Nanobody design against a bacterial DUF4258 domain-containing protein

The starting design is a nanobody (VHH) that sets all three CDR loops against a bacterial DUF4258 domain-containing protein, covering a helical face and the strand beside it. Every structure and outcome here comes from a structure prediction model, and binding has not been measured.

Target sequence: MADDILQRVRAAADKRLLFLPHTIRQMSRPDRMVATTEVEVVITTGEVIEDYPEDARGHSCLILGFGQDDRAIHVVCAPKDEYLAIITAYLPNPDQWTSDFRRRR

Starting nanobody: AVQLQASGGGFVQPGGSLRLSCAASGFTDDYYTIGWFRQAPGKEREFVSYIVWNIGITYYADSVKGRFTISRDNSKNTVYLQMNSLRAEDTATYYCAKIRQGGRPGLVSGVDYWGQGTQVTVSS

Predicted complex (target, then binder):
């Protein structure tokens, strides 16, 4: 259930976040500049909007939250026993997402 | 039930300082955001600052950056807004608020619960 994955995400995040090297490079793009602190906020206060129980990397989910200047941020993450793996973080494109950034067009 | 009690408003001269307090109770976990909003007469309620309770991360509206500081005290379940270098345009009713999970925290529509307002008047 979505509540189960969010609680696992929060429990894993309380231990530590693990950003993959590719994830860090993508977050640092000039057109994104997503800070790791923004990812922390999204994980803590955001809402799971998609659930990926069949992900080859393990059960993962997409979380919508808001960062600096109230901008929308999507974070894909997978809770592990000792850390939360941050798979990607990006600013959702309004051409691909509804205006609230919760559903795909 | 979530309760938010704002206090600390008053009358102050330009350049002066005030500290607002927001006593919070009724939360079932630490995964919440507390914000300050303000409303001047004849204007819409606007975002001032927020703090993410469990991790202590803070954000500010551009109009208050460098002058206002939001902080928390875990032992008192209280959020503070330290307001320095106050100006006439800071005159408003200040509201402490709890932000909805997944809500947009810089917007009034992102708020779950409002505290009662406290008046700040900067006389010029």
């Amino acid at each position: 259930m979505a509540d189960d994955i969010l609680q696992r995400v929060r429990a894993a995040a309380d231990k530590r976040l693990l950003f993959l090297p590719h994830t860090i490079r993508q977050m640092s793009r000039p057109d994104r500049m997503v800070a790791t602190t923004e990812v922390e906020v999204v994980i803590t206060t955001g809402e799971v909007i998609e659930d990926y129980p069949e992900d080859a990397r393990g059960h993962s989910c997409l979380i919508l939250g808001f960062g600096q200047d109230d901008r929308a941020i999507h974070v894909v993450c997978a809770p592990k026993d000792e850390y939360l793996a941050i798979i990607t973080a990006y600013l959702p494109n309004p051409d691909q997402w509804t205006s609230d950034f919760r559903r795909r067009r | 039930a979530v309760q938010l009690q704002a206090s600390g408003g008053g009358f102050v001269q330009p350049g002066g300082s005030l500290r607002l307090s927001c006593a919070a109770s009724g939360f079932t976990d630490d995964y919440y955001t507390i914000g300050w909003f303000r409303q001047a007469p004849g204007k819409e309620r606007e975002f001032v600052s927020y703090i993410v309770w469990n991790i202590g991360i803070t954000y500010y509206a551009d109009s208050v950056k460098g002058r206002f500081t939001i902080s928390r005290d875990n032992s008192k379940n209280t959020v503070y807004l330290q307001m320095n270098s106050l100006r006439a345009e800071d005159t408003a009713t200040y509201y402490c608020a709890k932000i909805r999970q997944g809500g947009r925290p810089g917007l009034v529509s992102g708020v779950d619960y409002w505290g009662q307002g406290t008046q700040v008047t900067v006389s010029s």

Numbering runs sequentially along each chain, without an antibody scheme. In the binder's CDR1, Tyr31 lies against target Arg10 and Thr44 and hydrogen-bonds to Asp14. From CDR2, Val52, Ile55 and Ile57 cover the target helix bearing Thr37, Glu40, Val41, Thr44 and Thr45, while Tyr59 rests on target Gly67 and Gln68.

In CDR3, the backbone of Gly102 hydrogen-bonds to target Thr45 and Arg102. Binder Arg104 and Pro105 meet target Phe66, and target Asp70 takes a salt bridge from Arg104 and a backbone hydrogen bond from Gly106. The binder's framework Asp62 sits near a like charge, target Asp69.

Round 1 tries Q101R+G106A, and the modelled interface is about as good as before. Binder Arg101 settles against target Leu6 and Gly46, which glutamine only grazed, but approaches the positive Arg10, which now pairs with binder Asp29. Ala106 trades the hydrogen bond to target Asp70 for packing. Gains and costs may cancel, and the start remains the running best.

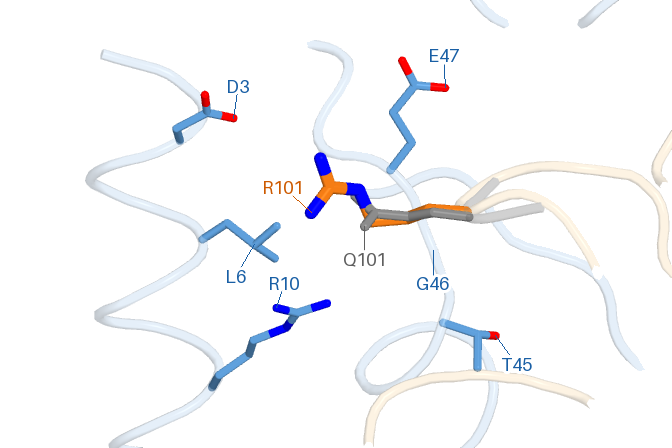
Q101R near target Leu6, Arg10 and Gly46, with the old side chain in gray, the new one in orange and target residues in blue. Dashes in these pictures mark polar contacts in a single prediction; only those that persist from model to model count as bonds in the text.

Round 2, Q101R+P105A, is far less likely to bind, by the model, which cannot place it reliably. Since Arg101 was tolerated in round 1, suspicion falls on losing binder Pro105, whose ring lies on target Phe66 and may also stiffen CDR3.

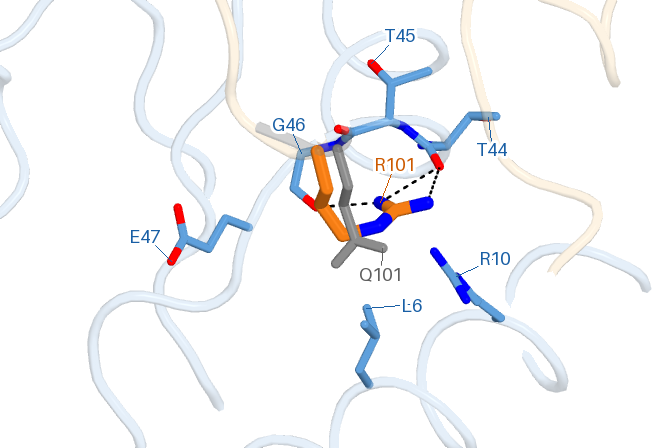
Q101R among target Leu6, Arg10, Thr45 and Gly46.

With Y31K+P105R in round 3, the modelled interface deteriorates sharply. Binder Lys31 keeps the tyrosine's neighbors and forms a salt bridge to target Asp14. Arg105 stays on target Phe66 and adds hydrogen bonds to it, Thr45 and Asp70. These contacts do not explain the decline, though exchanging two rigid rings for flexible chains could be costly.

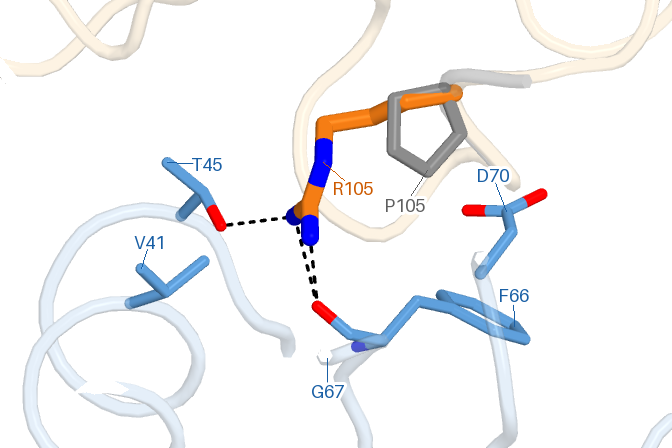
P105R beside target Thr45, Phe66 and Asp70.

Round 4 brings N54L+Y59K, and by the model the design is less likely to bind. Binder Leu54 makes fuller contact with target Thr44 than asparagine did. Lys59 gives up the tyrosine's seat on target Gly67 and Gln68 to pair with Asp70, which loses its salt bridge to binder Arg104. The new charge pair may simply displace an existing one.

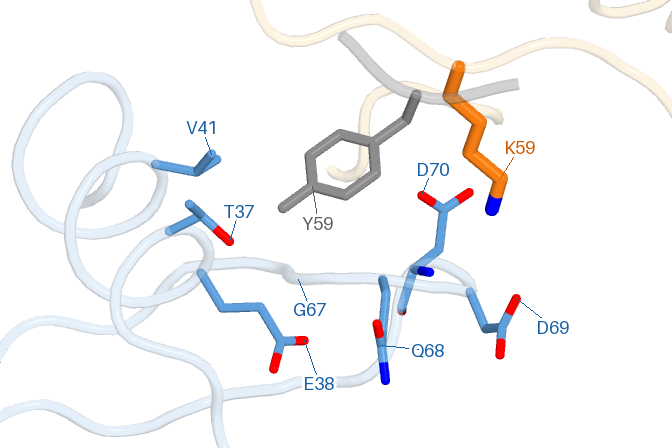
Y59K with target Gly67, Gln68 and Asp70.

D29N+V52Y, in round 5, makes binding much less likely in the model. No dependable pose emerges. Binder Asp29 only skimmed target Arg10, whereas Val52 nestled against Val41, Thr44 and Thr45, so crowding by the bulky tyrosine is a plausible but unseparated cause.

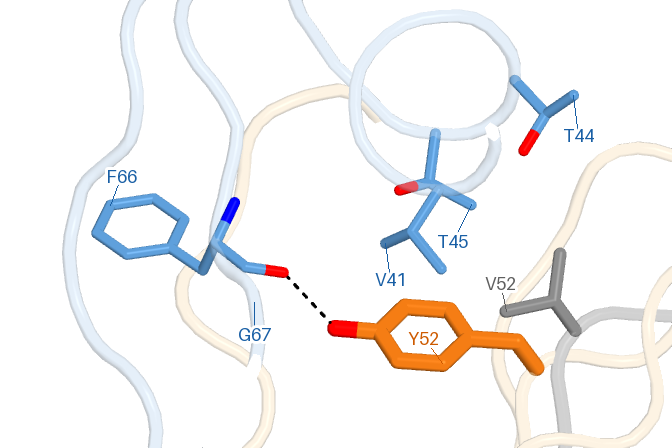
V52Y facing target Val41, Thr44 and Thr45.

Round 6 tests Q101R alone and leaves the predicted chance of binding essentially unchanged. The arginine again reaches target Leu6 and nears Arg10, which again pairs with binder Asp29. This neutrality strengthens the case against P105A in round 2. The running best keeps Gln101.

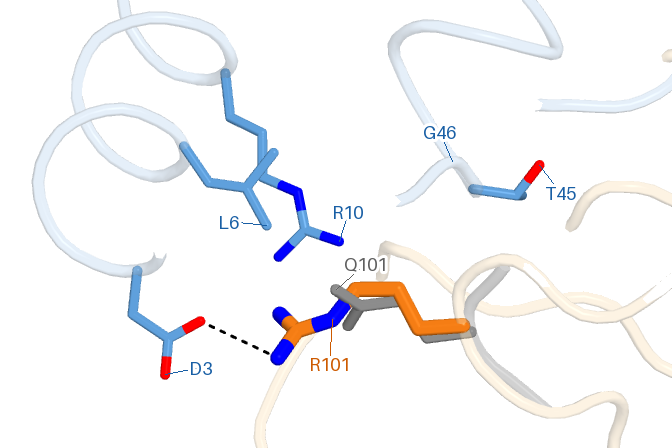
Q101R with target Asp3, Leu6 and Arg10.

In round 7, Y31D+I55D leaves the design far less likely to bind, by the model. Its placement is uncertain, but the old contacts suggest a reason. The mutations remove large packing side chains and would put negative charges near target Asp14 and Glu40, where repulsion is expected.

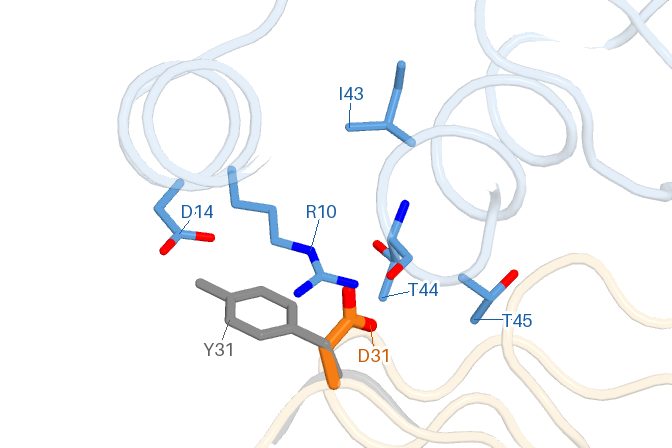
Y31D laid onto the earlier design's pose, near target Arg10, Asp14 and Thr44.

Round 8 combines G106A+L107S, and the modelled interface improves. Binder Ala106 leans on target Asp70 in place of glycine's backbone hydrogen bond, while position 107 hardly reaches Asp70 as either leucine or serine. The contacts offer no clear reason, and neither mutation can be credited alone. Both enter the running best.

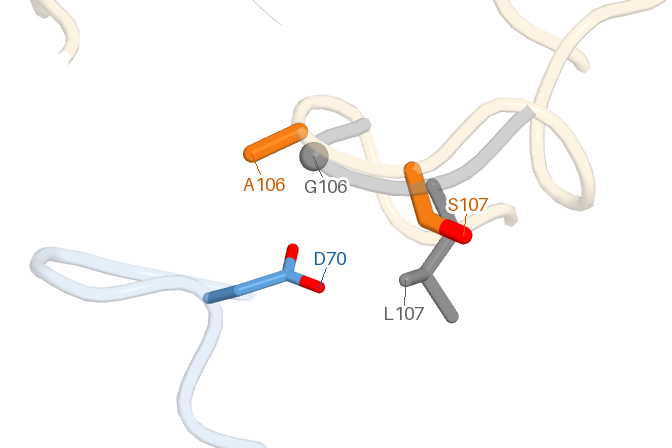
G106A+L107S next to target Asp70.

N54R follows in round 9 and makes the design more likely to bind, by the model. Where asparagine merely brushed target Thr44, binder Arg54 lies along it and reaches Asp14 for a salt bridge. Binder Tyr31 loses its hydrogen bond to that aspartate, apparently a price worth paying for a charge pair and added packing. Arg54 is carried forward.

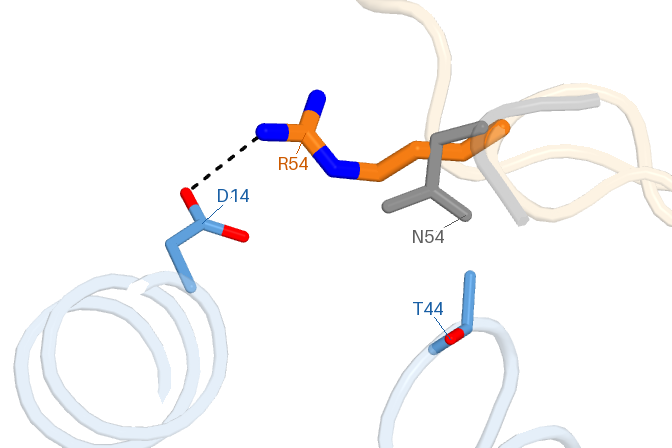
N54R beside target Asp14 and Thr44.

Round 10 makes the single mutation Y31V, and the modelled interface deteriorates. Valine still touches target Arg10 but no longer spans to Thr44, suggesting that it is too short. Elsewhere, binder Ser107 gains hydrogen bonds to target Asp70 as Arg104 loses its salt bridge there. Tyr31 stays.

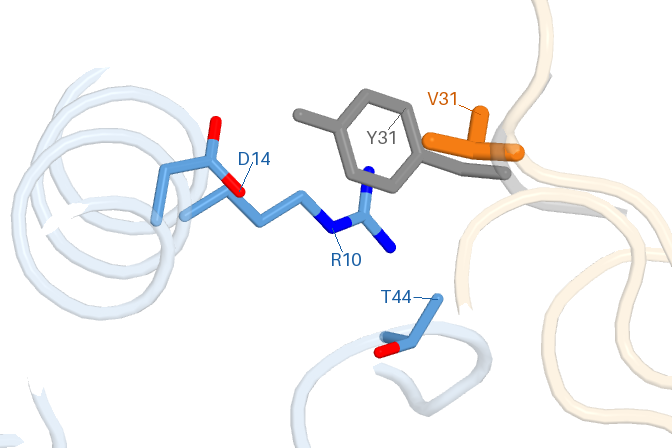
Y31V with target Arg10, Asp14 and Thr44.

Round 11 introduces G102F+A106R, which the model finds more likely to bind. Binder Phe102 exchanges glycine's backbone hydrogen bonds for packing against target Gly46 and Glu47. Arg106 extends over target Asp69 and Asp70, with a salt bridge to the first and a backbone hydrogen bond to the second, although binder Arg104 loses its salt bridge. Either the broad ring or the charge match with this acidic patch could be responsible. Both mutations join the running best.

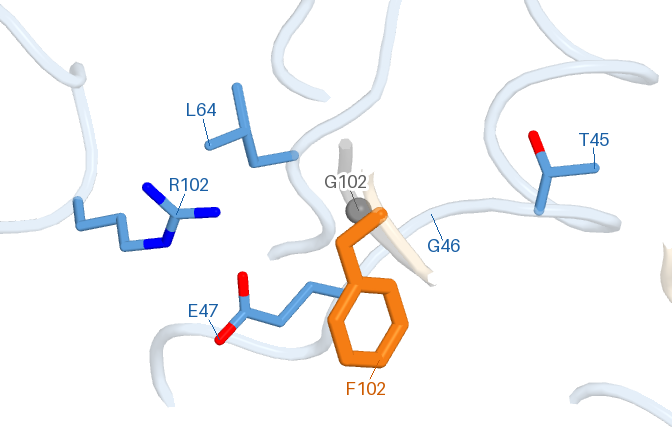
G102F near target Thr45, Gly46, Glu47 and Arg102.

After Y59P+R106G in round 12, predicted binding becomes far less likely, and the model settles on no trustworthy pose. The binder loses the tyrosine that met target Gln68 and the arginine that paired with Asp69. Proline may also distort the backbone at the end of CDR2.

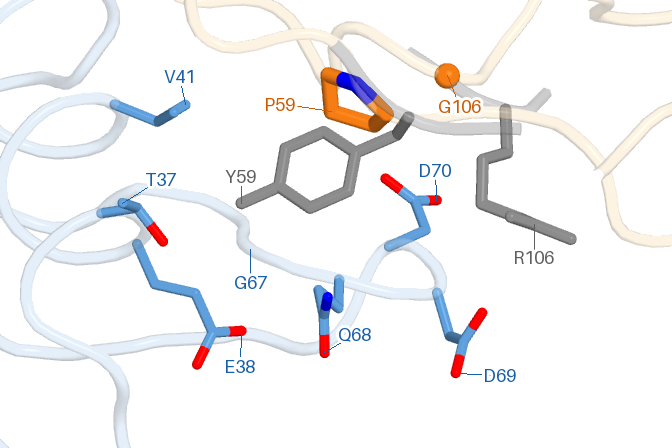
Y59P+R106G with target Gln68, Asp69 and Asp70.

Round 13 pairs Y59D+G103K, a design much less likely to bind, by the model. With no reliable pose, the cause is conjecture. Binder Asp59 would replace a ring on target Gln68 with a negative charge near an acidic surface, while Lys103 replaces a glycine that scarcely touched target Phe66 but may help CDR3 turn.

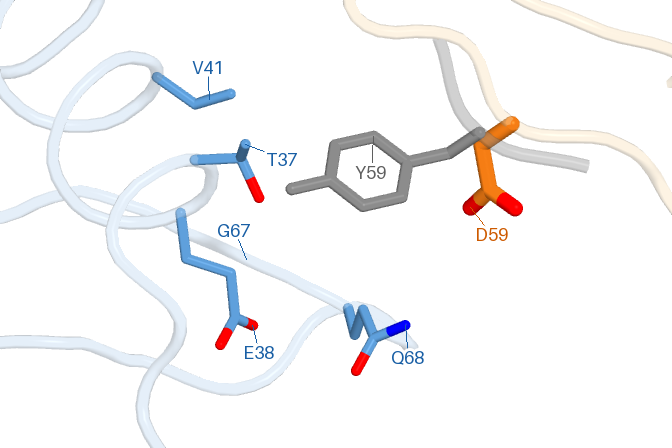
Y59D near target Glu38, Gly67 and Gln68.

Under Y31R+F102G in round 14, the modelled interface deteriorates. Binder Arg31 keeps the tyrosine's packing partners and gains a salt bridge to target Asp14, but sits close to the positive Arg10. Gly102 recovers its backbone hydrogen bonds and gives up the ring's contact with target Gly46 and Glu47. Repulsion, lost packing or both may be at work.

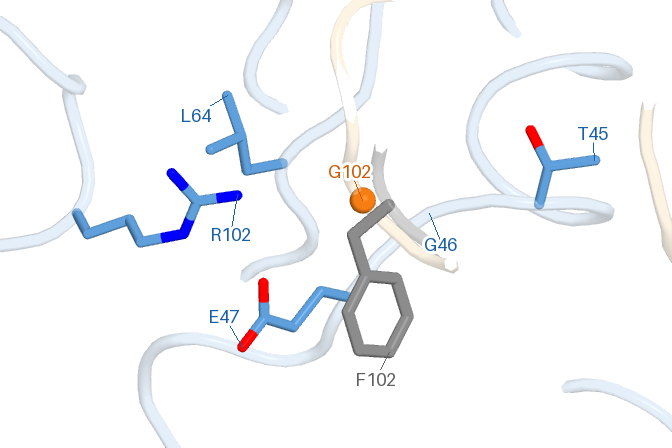
F102G beside target Thr45, Gly46, Glu47 and Arg102.

Round 15 is I57L, and the modelled interface deteriorates severely. Leucine retains target Thr37 and Val41 but loses Glu40. Binder Tyr59 picks up target Val41, while binder Pro105 comes off target Phe66. Moving a single branch point may thus shift how the whole nanobody sits.

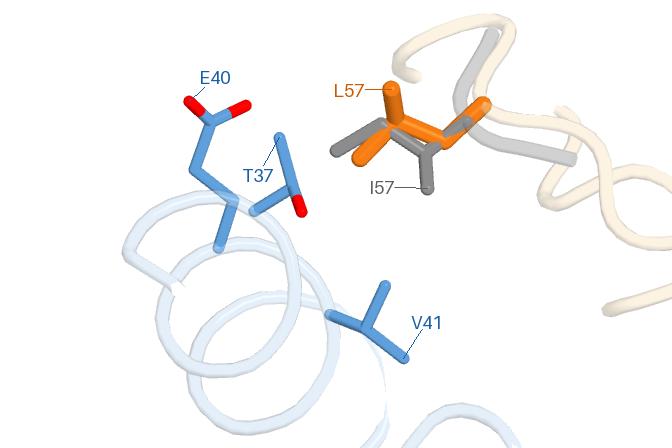
I57L against target Thr37, Glu40 and Val41.

R104V, in round 16, lowers the modelled likelihood of binding. Valine still meets target Phe66 and Asp70 but cannot make arginine's hydrogen bond to the Asp70 backbone. The salt bridge is already absent from the running best, so that hydrogen bond or the longer reach probably accounts for the difference.

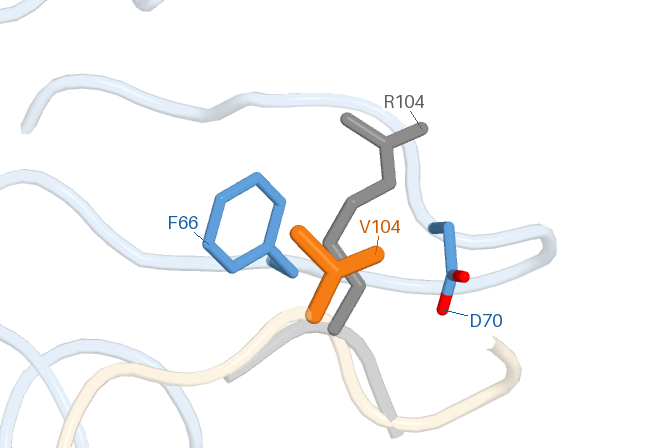
R104V with target Phe66 and Asp70.

Round 17 tries Y31T, and the design is far less likely to bind, by the model, with no convincing placement. Like valine, threonine is probably too short to span target Arg10 and Thr44 as tyrosine does. The contacts cannot say why its penalty is larger.

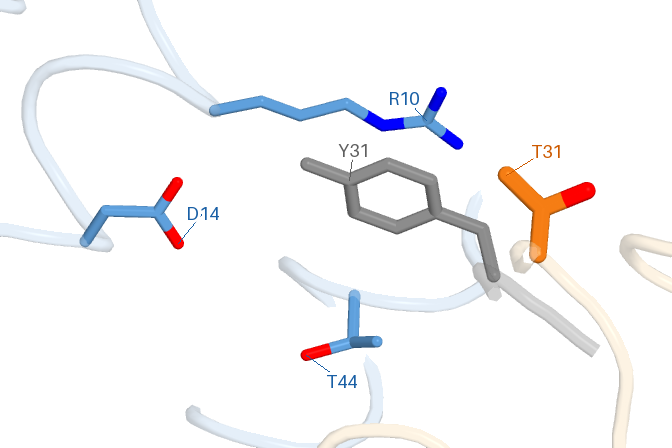
Y31T laid onto the earlier design's pose, beside target Arg10, Asp14 and Thr44.

In round 18, with Y31R+R54N, the modelled interface deteriorates. Binder Arg31 takes over the salt bridge to target Asp14, again close to Arg10. Target Thr44 loses most of its contact with binder position 54 as well as its packing with Val52, and binder Asp62 nears target Asp69. Position 54 seems the better place from which to reach Asp14.

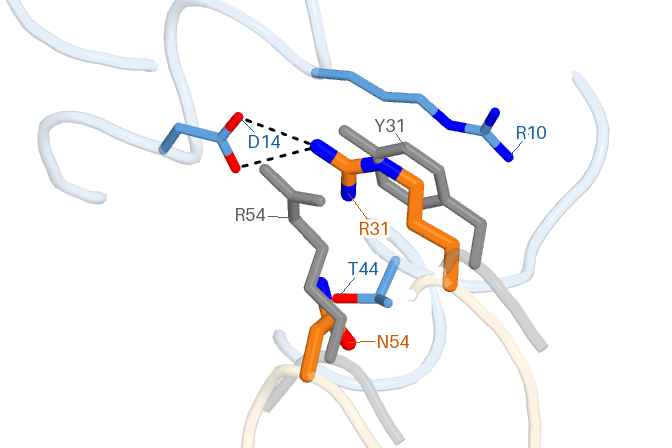
Y31R+R54N around target Arg10, Asp14 and Thr44.

The best design overall comes from round 11 and carries N54R+G102F+G106R+L107S relative to the start. By the model it is far more likely to bind than the starting nanobody, and its interface is predicted with confidence.

Final nanobody: AVQLQASGGGFVQPGGSLRLSCAASGFTDDYYTIGWFRQAPGKEREFVSYIVWRIGITYYADSVKGRFTISRDNSKNTVYLQMNSLRAEDTATYYCAKIRQFGRPRSVSGVDYWGQGTQVTVSS

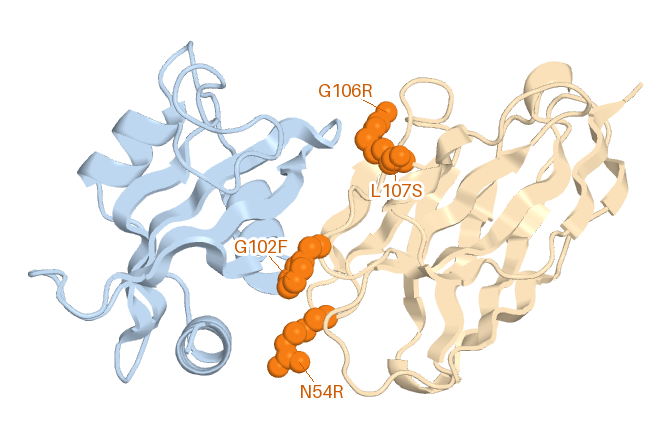
The whole final complex, with the target pale blue, the binder pale orange and side chains that differ from the start as orange spheres.

On the target's helical face, the predictions favor closely fitted hydrophobic side chains from binder Val52, Ile55 and Ile57 around target Val41, and even leucine is a poor substitute at 57. They also favor the reach of binder Tyr31 across target Arg10 and Thr44, with an arginine at 54 to meet Asp14. Along the target's stretch from Phe66 to Asp70, they favor binder Tyr59 on Gln68, Pro105 on Phe66, and arginines at 104 and 106 facing the aspartates. An aromatic ring at binder position 102 covers target Gly46 and Glu47.

The evidence is firmest for binder positions 31, 54, 57 and 104, where single mutations change the outcome. The other preferences, including Ser107, rest on paired changes, and position 101 accepts glutamine or arginine alike. The predictions argue against short side chains at 31, bulk at 52, aspartates facing the target's acidic residues, and giving up the rings at 31, 59 or 105 for extra polar contacts.